Design review of a minibinder against a Bacteroidota protein tyrosine phosphatase

A phenylalanine, the first of an adjacent pair on one helix, is the landmark of this site on a protein tyrosine phosphatase from Bacteroidota. Nearby lie a second helix, which mixes hydrophobic and basic side chains, and loops that offer hydrogen bonds. The structures and binding outcomes described here are all computed, and none has been measured.

Target sequence, possibly a single domain of the protein: MKKILVLCTGNACRSQMAEAYLRFFTQGKAEVYSAGINPHAVHPLAISVMREDNIDISNAYSKSVAEFSGENFDYLITVCAHAEEKKPADISAELFYHYDIPDPEEAVEMKVEEPFSVFSNTRELIKREMLRFIGKHVELTITSEASEM

Starting binder, 68 residues: QRLSPKETAKLVMKKWNLTFEELKILAKIQGWVPKNGNYDGELTEDDIDDIERIVAEAFPEPLRRALQ

Here is the predicted structure of the unmutated complex.
Amino acid sequence: MKKILVLCTGNACRSQMAEAYLRFFTQGKAEVYSAGINPHAVHPLAISVMREDNIDISNAYSKSVAEFSGENFDYLITVCAHAEEKKPADISAELFYHYDIPDPEEAVEMKVEEPFSVFSNTRELIKREMLRFIGKHVELTITSEASEM
Amino acid sequence: QRLSPKETAKLVMKKWNLTFEELKILAKIQGWVPKNGNYDGELTEDDIDDIERIVAEAFPEPLRRALQ
Repeated sequence: MKKILVLCTGNACRSQMAEAYLRFFTQGKAEVYSAGINPHAVHPLAISVMREDNIDISNAYSKSVAEFSGENFDYLITVCAHAEEKKPADISAELFYHYDIPDPEEAVEMKVEEPFSVFSNTRELIKREMLRFIGKHVELTITSEASEM
Repeated sequence: QRLSPKETAKLVMKKWNLTFEELKILAKIQGWVPKNGNYDGELTEDDIDDIERIVAEAFPEPLRRALQ
């Protein structure tokens, strides 16, 4: 079974959304986790916008990448430049991917757009990028292809 | 009463803002193989039916109800 870690700075929005979509798209055929370099609480707007797609992350919690020290993954995905720069050397992955996703919390702090819209746009970008990632890079059906029956 | 695979696919595209090309990606993830073996070729009606069926399985009845 393939093992995927999604890493961002806070594990409060982008990586939580990514984890949820990856878990949905893989339908239990992959182990999916997320973590942060400097974790902070899951953002209420992240929970709210995910609920629009009927995905409940209200029980999700932010966790430090240090909890995965010494573990091996098939895929490590970073979703911000800071996480890509600071990813720990003692977490091993066969393949590494990076998607530079704008920080919705930073955009809201800068008062650029309405907060719900910022988080909704981030959700849409994450949903599409994670679907495309799985379709392009992950071999989920190798063990379950026609050979079983 | 259950939705057909075609009705489910339309619901998913509308509610999740996915194109049919993105449903094709989801079906591929779930093991769909095009009839002519070419993932980038034109889809036959049989391919479309298979994609819709596979996508419907990824959105089981409780989730379909929630999306409505």

In the starting model, Trp16 on the binder's first helix sits among target Tyr21, Phe24, Phe25, Asp53, Ile55 and Lys127. The binder's second helix runs across target Phe25, Leu131 and Ile134, while its third meets Phe24 and Asn54. All edits are to the binder. Each trial is made on the running best, and its edits are carried forward only if it ranks better.

Trial 1. Gln30Tyr changes a second-helix glutamine that hydrogen-bonds to the backbone of target Phe25 and rests on Gln27. The design ranks far worse than the start. Tyrosine keeps both contacts and adds packing on Phe25, but binder Trp16 loses target Tyr21, Phe25 and Ile55. In this setting, fitting the ring seems to unseat the tryptophan.

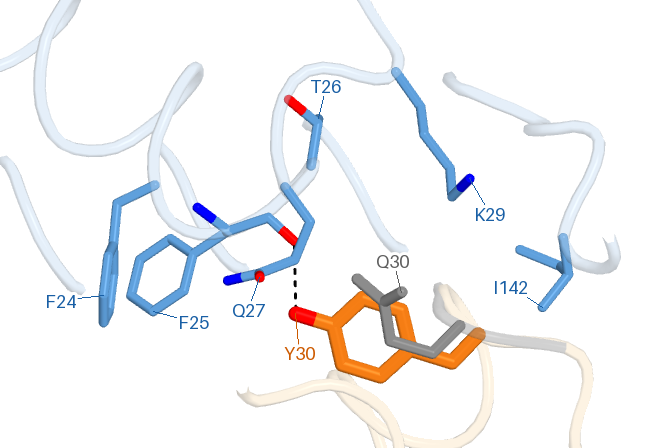
Gln30Tyr, with the old side chain in gray, the new one in orange, and target residues including Phe25 and Gln27 in blue. Each close-up shows one of several predicted models, with close polar atoms joined by dashes; the text counts only contacts that most of the models share.

Trial 2. Glu22Gln neutralizes a second-helix residue that forms a salt bridge with target Arg128 and touches Leu131. The predicted effect is strongly negative. The binder can no longer be placed reliably, which suggests that the starting design leans on this charge pair to hold its position.

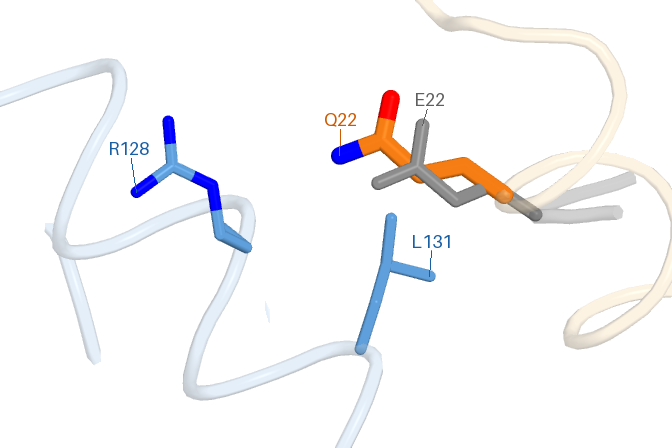
Glu22Gln beside target Arg128 and Leu131.

Trial 3. Ile25His, Ile29Ala and Leu67Trp come together. On the second helix, Ile25 touches target Leu131 and Ile29 covers Ile134 and Gly135; on the third, Leu67 grazes target Asn54. The ranking is about the same, so the start remains the running best. Histidine extends to target Arg132, Gly135 and Lys136, alanine retains Ile134, and tryptophan hydrogen-bonds to Asn54. Losses elsewhere, including binder Trp16's bond to target Asp53, may cancel these gains.

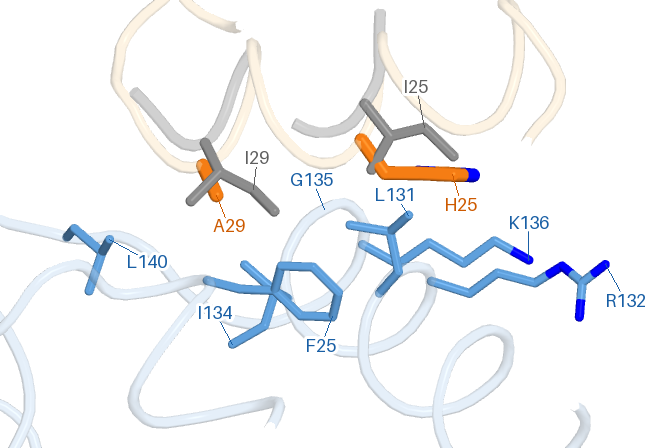
Ile29Ala and Ile25His near target Leu131, Arg132, Ile134 and Gly135.

Trial 4. Leu26Val shortens a second-helix side chain lying on target Phe25. Ala58Ser and Ala66Tyr change third-helix alanines, the first skimming target Phe24 and Gln27, the second touching Asn54. This design underperforms in silico by a wide margin. Valine still reaches Phe25, but tyrosine finds no lasting partner, the binder shifts, and its Trp16 loses hydrophobic contacts. That disturbance may be the cost, though no single edit can be blamed.

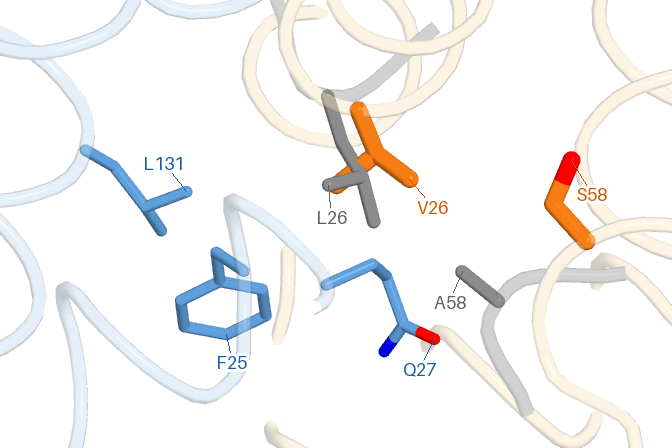
Leu26Val and Ala58Ser with target Phe25, Gln27 and Leu131.

Trial 5. Ile29Ala, Gln30Tyr and Ala66Leu alter, respectively, the contacts with target Ile134 and Gly135, with Phe25 and Gln27, and with Asn54. The design ranks better and becomes the running best. In a shifted pose, Ala29 keeps target Ile134 and makes a backbone-to-backbone hydrogen bond with Leu140. Tyr30 bonds to the backbones of target Phe25 and Thr26 and lies against Thr26, Lys29, Leu140 and Ile142, while binder Leu66 has no steady partner. Since tyrosine alone ranks far worse in trial 1, its smaller neighbor plausibly makes room for the ring, although the three edits are not separated.

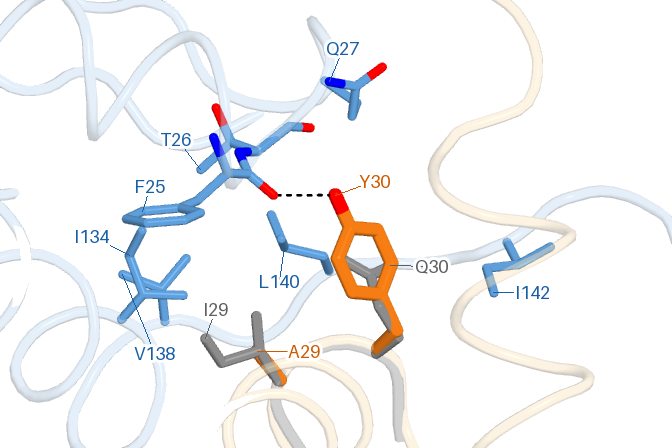
Gln30Tyr and Ile29Ala near target Phe25, Thr26, Ile134 and Leu140, with the old binder laid onto the new pose.

Trial 6. Arg2Asn, at a loop position with no steady contact, joins Trp16Tyr and Leu26Trp. Trp16 now lies against target Phe24, Asp53, Asn54 and Ile55, and Leu26 against target Phe25 and Leu131. The predicted effect is negative. Tyrosine gives up Asp53 and Ile55, while the new tryptophan adds Phe24 and a bond to Phe25's backbone. The smaller ring at 16 may fill its site less well, or the bulk at 26 may disturb binder Tyr30, which stops packing against target Thr26.

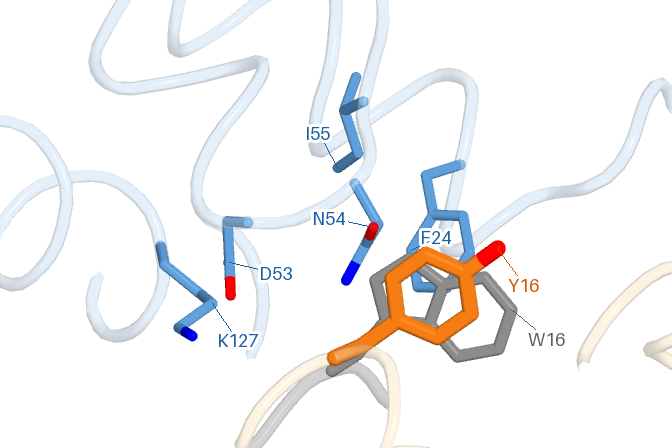
Trp16Tyr among target Phe24, Asp53, Asn54, Ile55 and Lys127.

Trial 7. The edits are Pro5Met, Ile25Val and Arg53Met. Pro5, in the first helix, has no lasting contact; Ile25 rests on target Leu131; and Arg53, in the third helix, brushes the target's last residues. The variant ranks worse. Valine keeps Leu131, and neither methionine engages the target. Less hydrophobic cover on Leu131 is a possible cause, but the contacts hardly explain the drop.

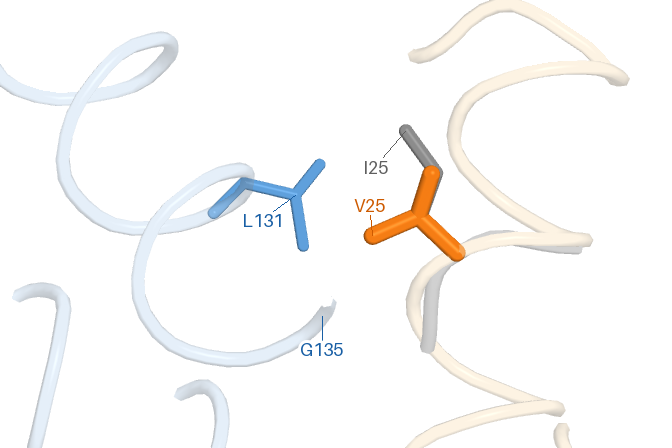
Ile25Val beside target Leu131 and Gly135.

Trial 8. Lys15Gln, Tyr30His and Glu57Arg span all three helices. Lys15 touches target Asn54 and bonds to it through its own backbone, Tyr30 bridges target Thr26 and Leu140, and Glu57 touches target Ile142. The result ranks far worse. Histidine keeps the bond to target Phe25 but leans on Gln27, glutamine only skims Asn54, and arginine has no steady partner. Binder Ala29 also loses its bond to Leu140, so the arrangement from trial 5 appears to come apart.

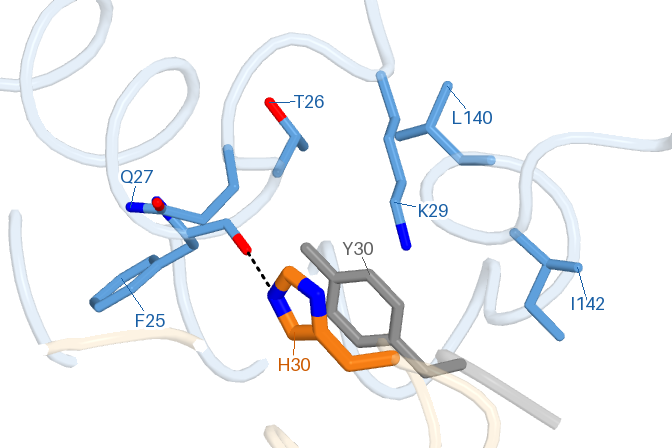
Tyr30His with target Phe25, Thr26, Gln27 and Leu140.

Trial 9. Asn17Arg changes a loop residue whose backbone bonds to target Arg128. Ala29Gly removes the methyl beside target Ile134 and Leu140, and Ala58Gly one that grazes Gln27 and Ile142. In silico, the design underperforms badly. Arginine forms a salt bridge with target Asp53 but approaches the like charge of Arg123. Binder Gly29 makes only faint contact, and Tyr30 loses target Thr26 and Lys29. Charge repulsion and glycine's tendency to loosen helices could both contribute.

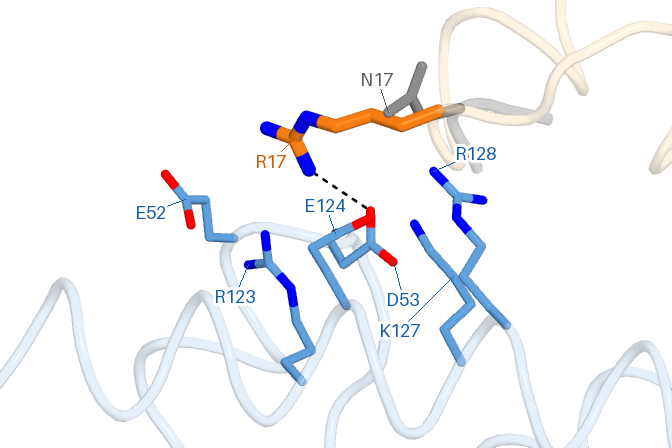
Asn17Arg near target Asp53, Arg123 and Arg128.

Trial 10. Glu57Ala trims the third-helix side chain that touches target Ile142. The predicted effect is neutral, and the edit is not kept. Alanine makes no steady contact, while binder Leu18 picks up target Phe25. The glutamate's contact looks dispensable.

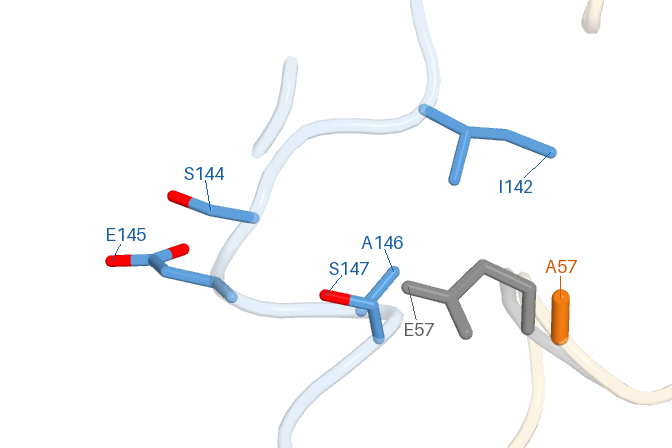
Glu57Ala near target Ile142, Ser144 and Glu145.

Trial 11. Thr44Ser removes a methyl from a loop residue with no lasting target contact. The ranking is essentially unchanged, and threonine stays. Serine is equally uninvolved, as expected for a conservative edit away from the interface.

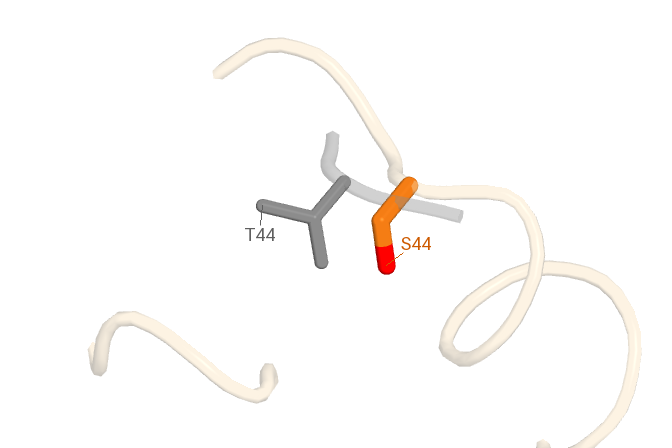
Thr44Ser, with no target residue close enough to draw.

Trial 12. Lys15Leu, Glu22Tyr and Tyr30Gln replace the lysine on target Asn54, the salt-bridge partner of Arg128, and the ring between Thr26 and Leu140. The predicted effect is large and negative. Leucine retains the backbone bond to Asn54, the new tyrosine touches only target Leu131, and glutamine scarcely reaches the target. Binder Ile25 and Phe59 also lose packing. Reverting position 30 with alanine still next door may leave a gap, though the other edits could share the blame.

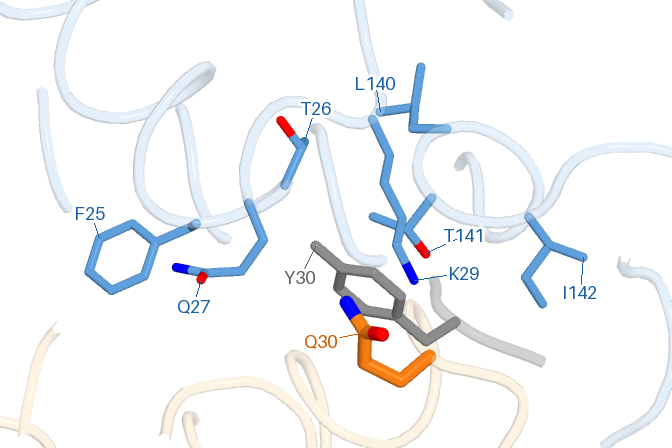
Tyr30Gln with target Phe25, Lys29, Leu140 and Thr141.

Trial 13. Glu22Gln and Glu57Ser remove the acids touching target Arg128 and Ile142, respectively, and Phe59Leu replaces a third-helix ring lying on target Phe24, Phe25 and Gln27. This combination ranks far worse. No dependable pose emerges, so new contacts cannot be read. Given the tolerance at 57 in trial 10, losing the salt bridge and the ring together is the likelier explanation.

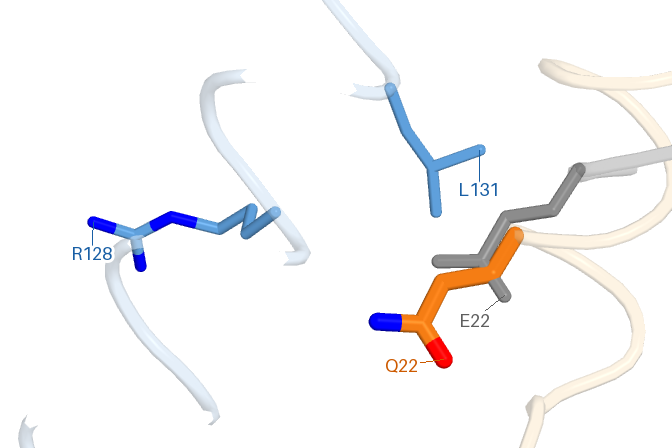
Glu22Gln with target Arg128 and Leu131.

Trial 14. Asn17Glu puts an acid where the binder's backbone meets target Arg128. Tyr30Thr and Phe59Asn exchange the rings on target Leu140 and Phe24, respectively, for small polar groups. The design heavily underperforms in silico. Its placement is too uncertain to assign contacts, plausibly because so much aromatic surface is gone.

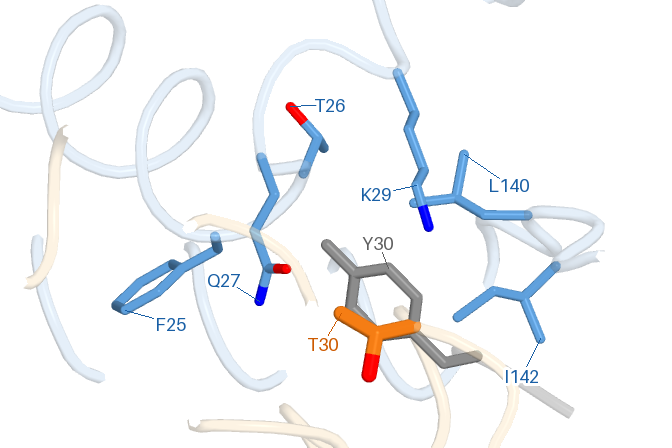
Tyr30Thr near target Phe25, Thr26, Lys29 and Leu140.

Trial 15. Trp16Gln replaces the ring lying between target Phe24 and Ile55. With it come Gly31Val, in a loop that brushes target Leu140, and Ile54Tyr, at a third-helix position just reaching target Ile142. The variant ranks far worse. The binder adopts a different pose, with glutamine bonding to target Arg128 and the other new residues making no steady contact. Losing the tryptophan anchor may be responsible, as may adding bulk at 31.

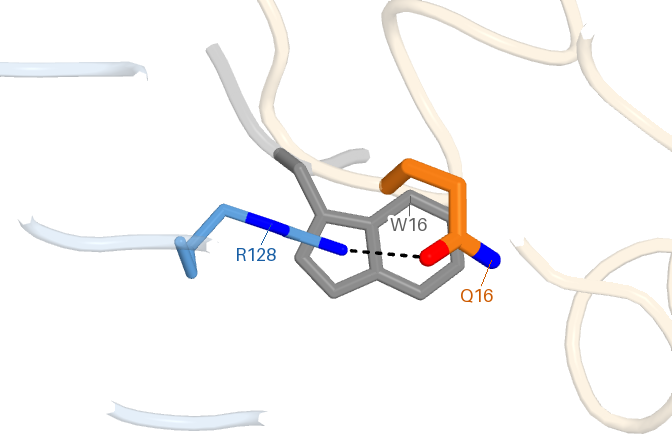
Trp16Gln and target Arg128, with the old binder laid onto the new pose.

Trial 16. Lys15His, Glu22Gln and Glu57Gln replace charged residues that contact, in turn, target Asn54, Arg128 with Leu131, and Ile142. The design outperforms the running best in silico, and all three edits are kept. Histidine holds Asn54 and the glutamines hold Leu131 and Ile142, but the salt bridge is gone. Binder Asn17 trades its bond to Arg128 for bonds to target Glu52, Asp53 and Lys127. This network may explain why Glu22Gln is tolerated here, unlike in trial 2; which edit brings the gain is unresolved.

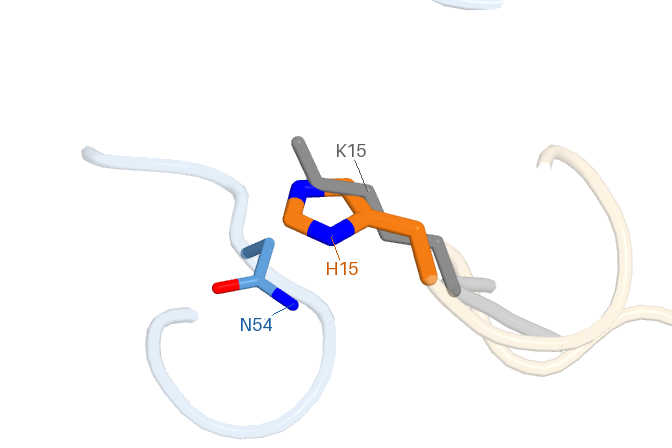
Lys15His beside target Asn54.

Trial 17. Gly31Leu adds a side chain just after the second helix, where glycine lightly touches target Leu140. The predicted effect is strongly negative. Leucine reaches target Glu139, but binder Trp16 loses its packing on Asn54, and binder Phe59 and Pro62 come off Phe24. This turn probably needs glycine's small size or backbone freedom, which also fits the valine of trial 15.

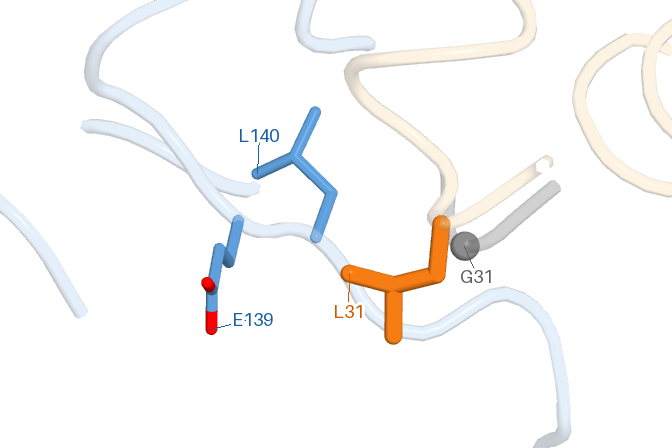
Gly31Leu beside target Glu139 and Leu140.

Trial 18. Pro60Ala changes a third-helix residue with no steady target contact. It ranks better and is carried forward. Alanine makes no lasting contact either. Elsewhere, binder Trp16 regains target Ile55 and Lys127, and binder Lys28 bonds to the backbone of Gly135, while some contacts lapse, including binder Ala29's with Ile134. The benefit looks indirect, perhaps because removing proline lets the helix settle differently.

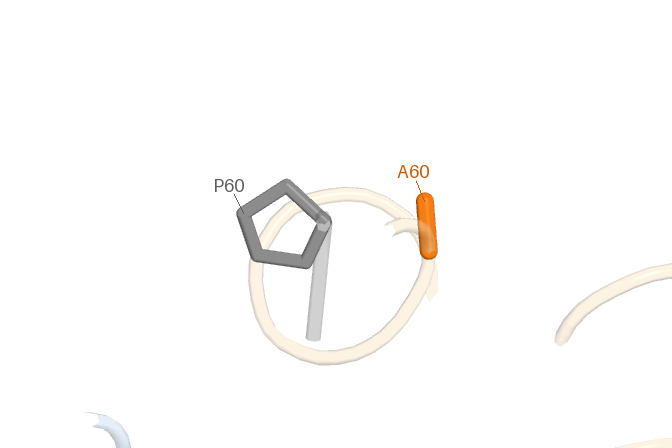
Pro60Ala, with no target residue near enough to show.

Trial 19. Gln22Asn shortens the residue on target Leu131. Tyr30Ala removes the ring that bonds to target Phe25 and Thr26 and rests on Lys29 and Leu140, and Phe59Met replaces the one on target Phe24, Phe25 and Gln27. The design ranks far worse. Asparagine keeps Leu131, but alanine only grazes the target and methionine misses Phe25. The lost aromatic packing and hydrogen bonds are the likely cause.

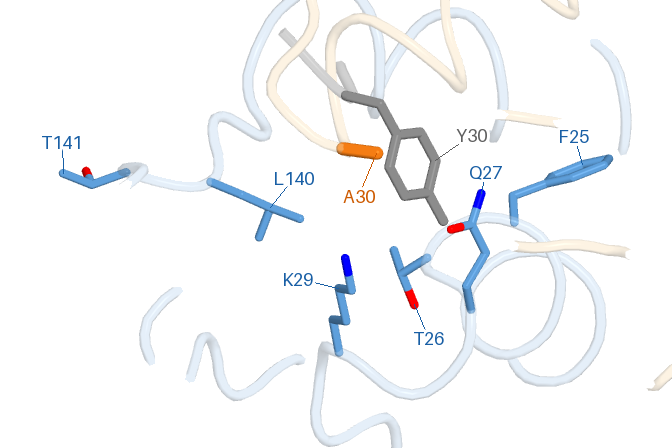
Tyr30Ala with target Phe25, Thr26, Lys29 and Leu140.

The best design overall is that of trial 18, carrying Lys15His, Glu22Gln, Ile29Ala, Gln30Tyr, Glu57Gln, Pro60Ala and Ala66Leu. It ranks far better than the start, and its interface is predicted with confidence.

Final sequence: QRLSPKETAKLVMKHWNLTFEQLKILAKAYGWVPKNGNYDGELTEDDIDDIERIVAQAFAEPLRRLLQ

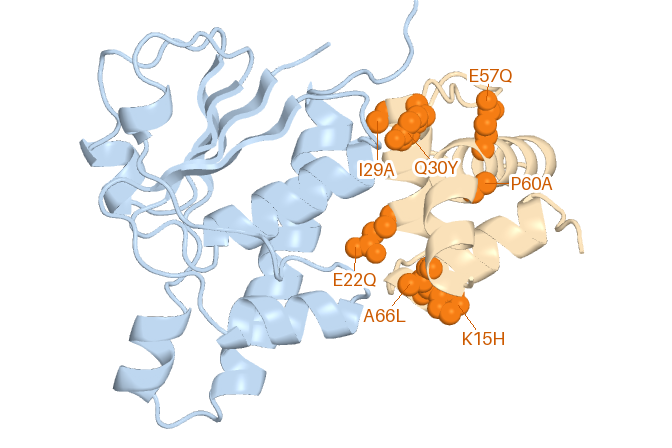
The final complex, with the target in pale blue, the binder in pale orange, and side chains that differ from the start as orange spheres.

For this target, the predictions favor a binder that surrounds target Phe24 and Phe25 with hydrophobic side chains. Binder Trp16 reaches from Phe24 to the target's Asn54 loop, Phe59 covers both rings, and Leu26 links Phe25 to target Leu131, which binder Ile25 also covers. Every replacement of Trp16, Leu26 or Phe59 ranks lower, although always in company with other edits.

They also favor a small residue, a tyrosine and a glycine at binder positions 29 to 31. This stretch makes backbone hydrogen bonds with target Leu140 and Thr141, while the tyrosine bonds to the backbones of target Phe25 and Thr26. Tyrosine is disfavored in the starting context, beside isoleucine, yet once it is established beside alanine, every design that drops it ranks far worse. At the other edge, binder positions 15 to 17 supply hydrogen bonds to target Asp53, Asn54 and Lys127, with neutral asparagine at 17. Alanine is preferred to proline at binder position 60, and positions 44 and 57 tolerate the trimming tried there.

The changes to avoid, on these predictions, are bulk at binder position 31, shrinking the interface aromatics and, less certainly, a charge at 17 or glycine within the contacting helices. The salt bridge to target Arg128 appears expendable only when other polar contacts take its place.